# Tuning a minibinder against a Photobacterium GAF domain protein

The starting design was a 64-residue minibinder that laid its second and third helices against a helical surface of a GAF domain-containing protein from Photobacterium. All structures and outcomes described here were computed, and none was measured.

Target sequence: MHTEYSESENVIRRLNEIAQLYDKGFDAQMNALIQLGLERFNLDIGILAQVEGDTYTIRHCICPEHMPLMPGNQFEFGMTYCAVTCESNGVVAVEHVGNSDILGSHPAYRHFGLESYIAIPIHVGGVTWGTLNFSSPAPYPRAFKDIDTDTLQLMASWIETELVRRMQENER

Starting design: MKIRELLRRIGNLDPTNSSVQTVARFLRLMAAGGLDTEVGDDFYEAVKNFLRGQLPPEEFERFL

Co-folded model of the target and the binder:
């Protein structure tokens, strides 16, 4: 059996199931999506964060109980890996941050100690809204492959469409 | 259905649409064993339902 094919089929099926949670609210959908990503990438921390000016705000996250990350937590944008992700305009995938030229000297590495990181910018109306990112304190046990980064791209495309849909329907 | 046919149907869609581009890349990676790899009806339905949620109705009709 081709494990990568089975994982890929599962991701698409799970995204369709998450779409069916529309009436339960965006928070329910994002919790399910982040859980899917943690399972698919076998990582510990998943975050959907919004960037407004210089402020990085966690909107949804799942993390281990000993890590004090919660929705509503705010950080300076430049002090997060997210600044690098947004500048790259694509998927950033780093298996071992300590050995990375792109992130190894970043202040966030010294502050948070996250060694594995895969992330993508989220755009709304052509403008950077924030990031979807997954990470762990341990280095990733293999190289990230094209199937991994394309899976993350698929999840991002789904989020972007759903964000636009909800913004257009909501007057607040 | 063969992945070749699924990719052909993707080719009827707007190539500048990000969901279309991403699904096409995803399918090509899944076709590592060749374009004549068979996919089950369940997988075809999953792709179809995903695209229905991502595309305007008139664009989705071109996939069918």

On binder helix 2, F26 sat among target residues S8, I12, I147, D150 and T151, while R25 formed a salt bridge with target D150. Binder T22 rested against target Q153 and L154, L29 against I147, and M30 against Y5.

On binder helix 3, F43 met target E9, and F50 lay against target L15, L154 and W158. Backbone hydrogen bonds linked binder A46 and F50 to target N16, and binder G53 to target R165. Binder Q54 leaned on target W158 and T161 and hydrogen-bonded to the latter.

Each step changed the baseline, meaning the best design up to that point, and was judged against it.

## Helix 3 and its neighbours on helix 2

Step 1 tested M30V+Q54Y, and the predicted verdict was an impaired binder. Valine shortened the side chain that had reached target Y5, while tyrosine put a ring in place of the amide bonded to target T161. The variant could not be placed reliably on the target, so its contacts were unknown. Either change could have been responsible, and neither was kept.

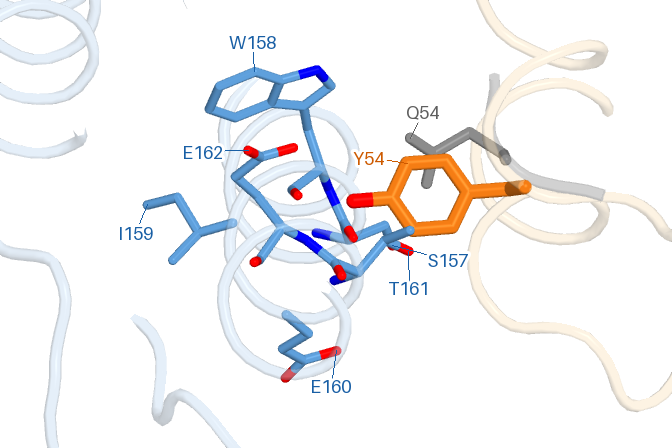
Q54Y overlaid on the earlier pose, with the old side chain in gray, the new one in orange and target residues, including W158 and T161, in blue. Each close-up shows one of several predicted models, with close polar atoms joined by dashes; a bond that most other predictions lack is treated as absent in the text.

In step 2, the effect of M30T+V47W on predicted binding was a reduction. Binder M30 had met target Y5, and V47 on helix 3 had only grazed target I12. No dependable pose emerged afterwards. Threonine may have been too short or tryptophan too bulky, but the pair did not separate these possibilities. The baseline stood.

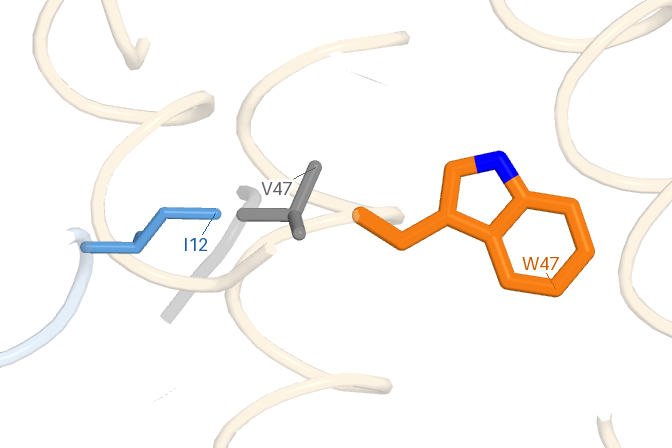
V47W overlaid on the earlier pose beside target I12.

With D42S in step 3, the binder was expected to hold the target less tightly. This helix 3 aspartate had made no consistent contact with the target, yet the serine variant had no reliable placement. The contacts did not explain the result, and D42 stayed.

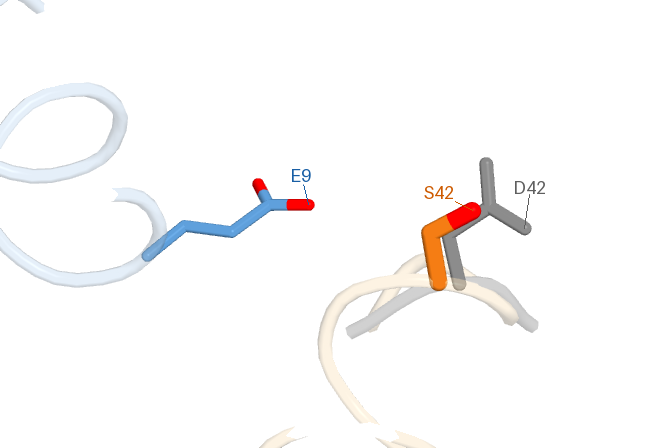
D42S overlaid on the earlier pose, with target E9.

Step 4 brought F26N+F43K, modelled as a poorer binder. The F26 ring had filled a patch including target I12 and I147, and F43 had lain against target E9. With both rings replaced by polar side chains, the binding geometry became uncertain. Lost hydrophobic surface was a plausible cause, since burying polar groups is costly unless they find partners. Both changes were dropped.

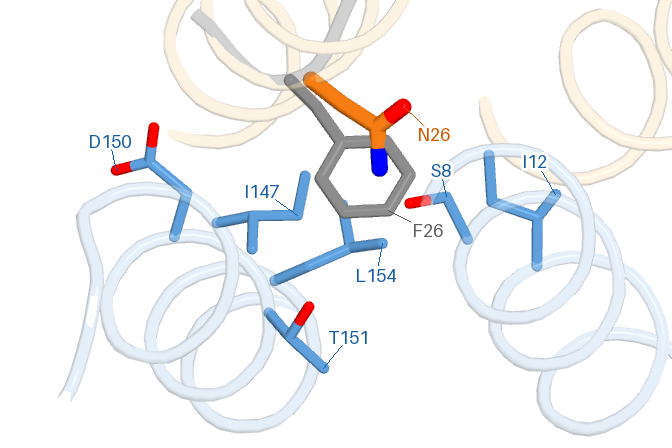
F26N overlaid on the earlier pose among target S8, I12, I147 and D150.

In step 5, Q54N lowered predicted binding relative to the baseline. Asparagine kept the amide of glutamine but was one methylene shorter, and the variant settled into no clear pose. The reach of glutamine may have mattered for lying against target W158 while bonding to T161. Q54 was retained.

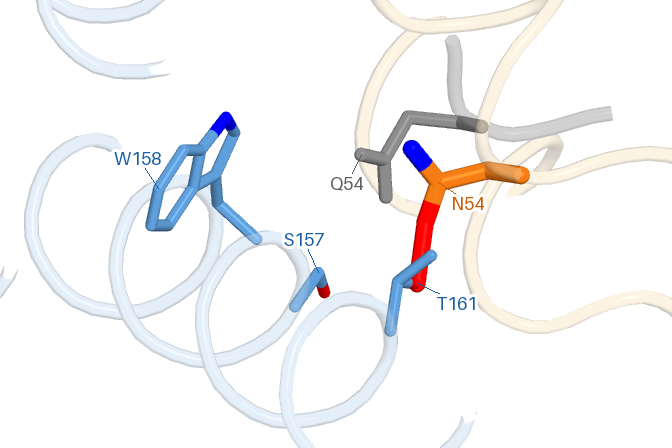
Q54N beside target S157, W158 and T161.

With F43R in step 6, the binder was predicted to bind less avidly. Arginine might seem a natural partner for target E9, which the phenylalanine had touched, but no trustworthy pose supported a salt bridge. This isolated change suggested that the site valued a nonpolar ring above a complementary charge, and F43 remained.

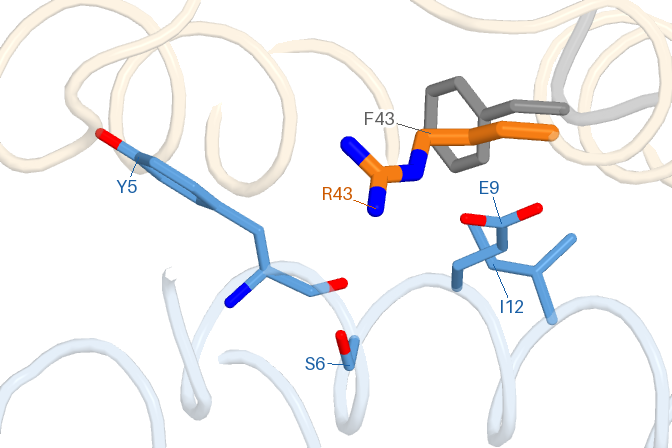
F43R overlaid on the earlier pose near target Y5, E9 and I12.

Step 7 combined F43N+Q54W, and the computed verdict was weaker binding. The pair removed both the ring beside target E9 and the amide bonded to target T161, leaving no dependable picture of the interface. The result agreed with the earlier single changes at these positions, though it could not apportion the loss. The starting design remained the baseline.

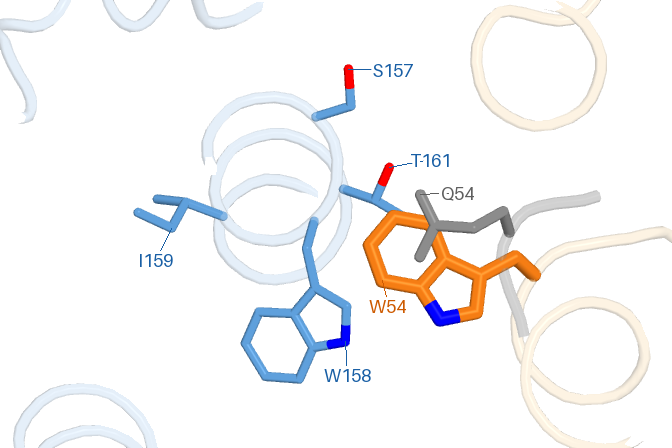
Q54W beside target S157, W158 and T161.

## The hydrophobic centre around target I12

In step 8, the effect of F26L+F50I on predicted binding was a large improvement. Binder L26 kept the contacts with target S8, I12 and D150 but gave up I147 and T151. Binder I50 kept target L15 and met I12 in place of L154 and W158.

Elsewhere, binder M30 gained target E9, F43 gained target R13, and D42 formed a salt bridge with that same arginine. Binder A46 lost its backbone hydrogen bond with target N16, and Q54 lost its contact with target W158. Such widespread shifts suggested that the smaller aliphatic side chains let the helices seat differently. Neither change was tested alone, and both entered the new baseline.

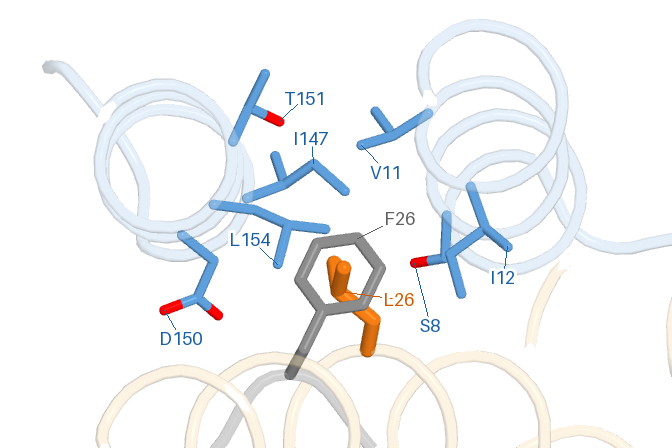
F26L among target S8, I12, I147, D150 and their neighbours.

## The rim along target D150, Q153 and S157

With T22I+N49S in step 9, the binder was expected to bind much as before. Isoleucine touched target D150, Q153 and L154, just as threonine had in the baseline, and serine on helix 3 preserved the hydrogen bond from position 49 to target N16. Binder L26 lost its contact with target D150. The replacements appeared to do the same jobs as the originals and were not adopted.

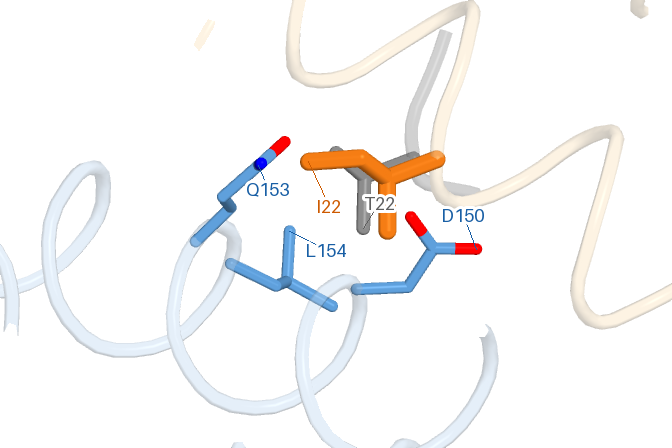
T22I beside target D150, Q153 and L154.

Step 10 tested T22R, and the predicted verdict was a severely impaired binder. Arginine still lay against target Q153 and L154, adding a salt bridge to D150 and a hydrogen bond to Q153. Binder V23 gained target L154, R25 paired with target D146, and I50 reached target N16, while L26 again lost target D150.

These contacts did not account for so large a drop. One possibility was that a site tolerating compact threonine or isoleucine had to strain to accommodate a long, charged chain. Added contacts need not mean a better design, and T22 stayed.

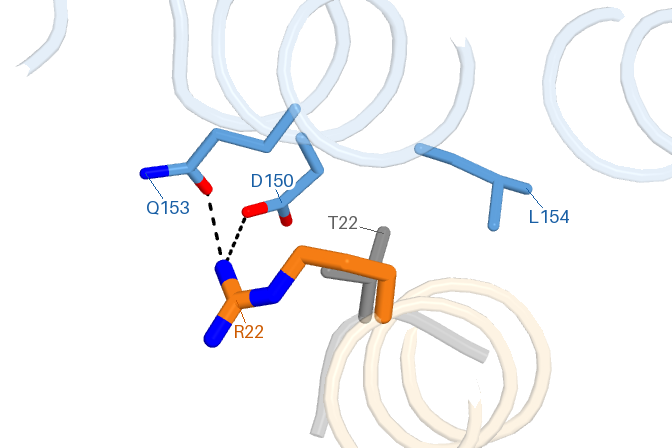
T22R beside target D150, Q153 and L154.

In step 11, the effect of S18A+G53L on predicted binding was roughly neutral. On helix 2, alanine gave up the serine's hydrogen bond to target S157 and only brushed Q153 and S157. On helix 3, glycine had skimmed target T161 and R165, and leucine extended that faint contact to A19 and W158. Neither new side chain engaged firmly, and the baseline was unchanged.

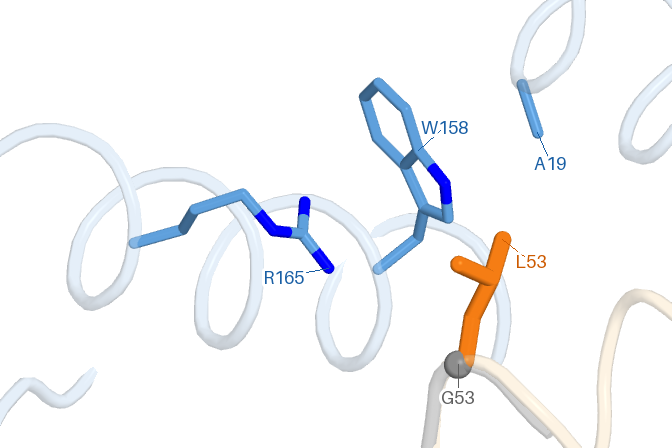
G53L near target A19, W158 and R165.

## The loop and helix 3 opposite target Y5, I12 and N16

With E38W+V47M in step 12, the binder was predicted to bind far less avidly. Loop residue E38 had grazed target Y5, whereas tryptophan found no lasting partner. V47 by now sat firmly against target I12, but methionine made only glancing contact. Binder T22 also lost target Q153, and L26 lost target D150. Looser central packing was a reasonable explanation, although the loop change could have contributed. Both were discarded.

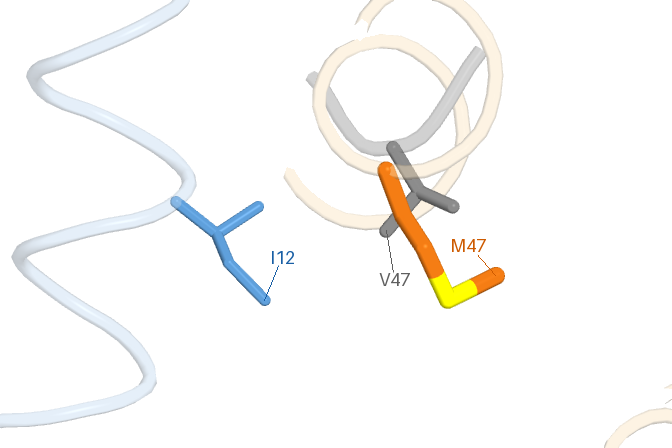
V47M beside target I12.

Step 13 introduced A46S, modelled as an about equivalent binder. Alanine had rested against target N16. Serine kept that contact, hydrogen-bonded to N16 and also touched target I12, while binder N49 and I50 gained packing against N16. A hydroxyl must shed water to bond at an interface, which may have cancelled the benefit. A46 was retained.

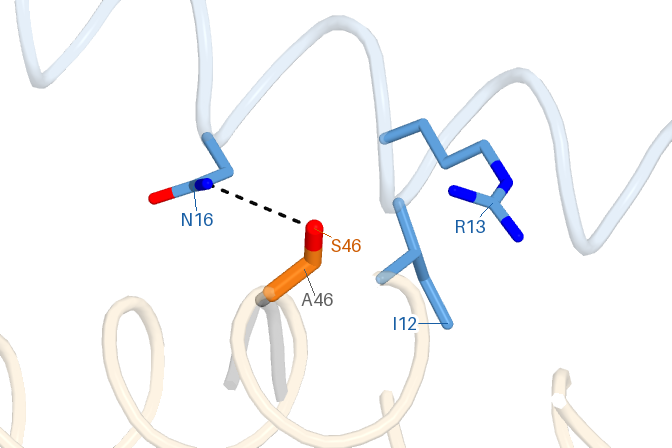
A46S near target I12, R13 and N16.

## The binding face of helix 2

In step 14, S18V improved predicted binding over the baseline. Valine exchanged the serine's hydrogen bond to target S157 for close contact with target Q153. Alanine, tried alongside G53L, had scarcely reached that glutamine, so the larger, branched side chain probably supplied useful packing. V18 was carried forward.

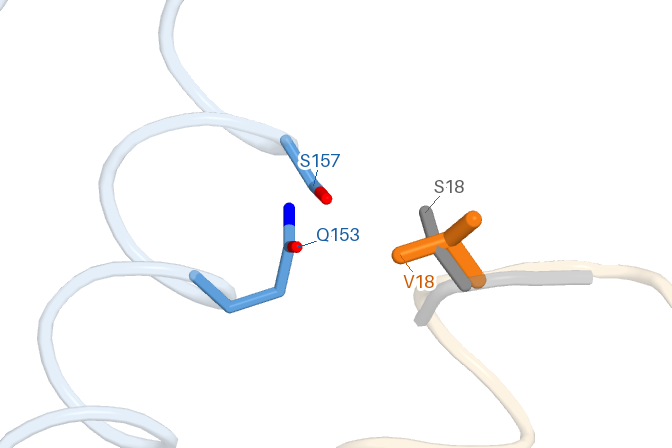
S18V beside target Q153 and S157.

With L27V+L29M in step 15, the binder was expected to hold the target more tightly. L29 had touched only target I147, whereas the longer, flexible methionine also reached S8 and D146. Position 27 went from no consistent contact to a light touch on target I12. Binder L26 gained a backbone hydrogen bond with target S8, while M30 lost its contact there. The wider reach of methionine was an attractive explanation, but no variant isolated it. Both changes joined the baseline.

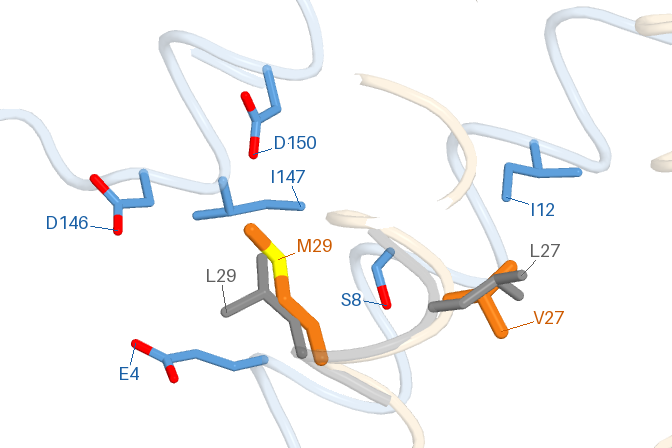
L27V+L29M with target residues including S8, I12, D146 and I147.

Step 16 paired R25H+A46M, and the computed verdict was a much weaker binder. Histidine, shorter and usually uncharged, was unlikely to reproduce the arginine's salt bridge to target D150. On helix 3, methionine may have crowded target N16, where small alanine and serine had both fitted. The variant had no reliable pose to support either explanation, and neither change was kept.

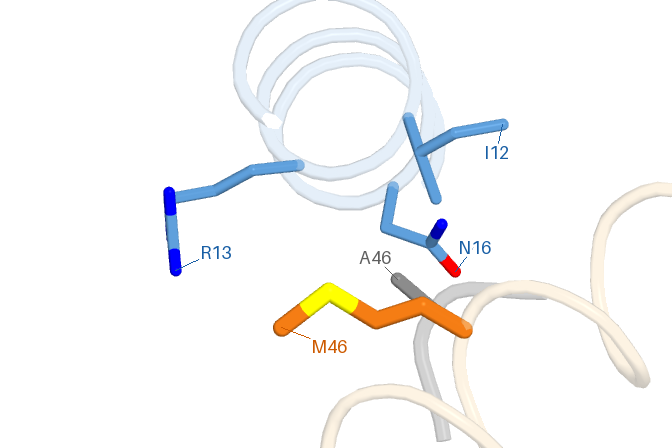
A46M near target I12, R13 and N16.

## The interface as a whole

The best design came from step 15 and carried S18V+F26L+L27V+L29M+F50I. It ranked far above the start, with a confidently predicted interface.

Final design: MKIRELLRRIGNLDPTNVSVQTVARLVRMMAAGGLDTEVGDDFYEAVKNILRGQLPPEEFERFL

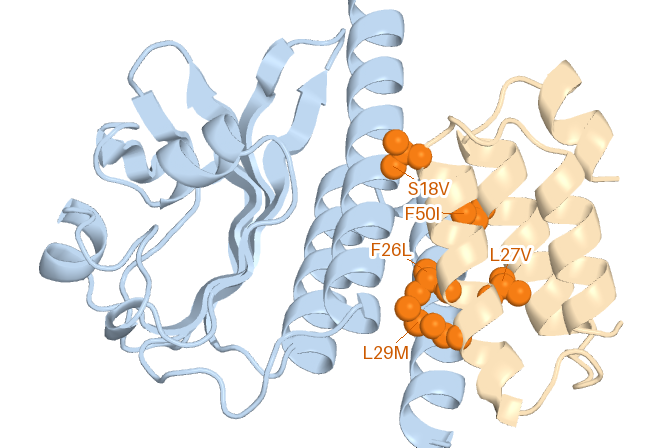
The final complex, with the target in pale blue, the binder in pale orange and side chains that differ from the start as orange spheres.

The predictions favored a hydrophobic centre built around target I12 and L15. Binder L26 and I50, as a pair, served far better than two phenylalanines, with compact V47 and aromatic F43 alongside. Along helix 2, the favored pattern was valine at 18 against target Q153, a compact branched residue at 22, arginine at 25 for target D150, and methionines at 29 and 30 reaching toward target I147 and Y5, with V27 accompanying M29. Along helix 3, it was a small residue at 46, a hydrogen-bonding one at 49 for target N16, and glutamine at 54 for target T161.

The clearest things to avoid were arginine at binder position 22 and, at least in the starting design, arginine at 43, serine at 42 and asparagine at 54. Paired changes also cast suspicion on a polar residue at 26, shorter ones at 30, bulkier ones at 38, 46, 47 or 54, and the loss of R25. Overall, the predictions favored well-fitted nonpolar side chains over additional hydrogen bonds or charges.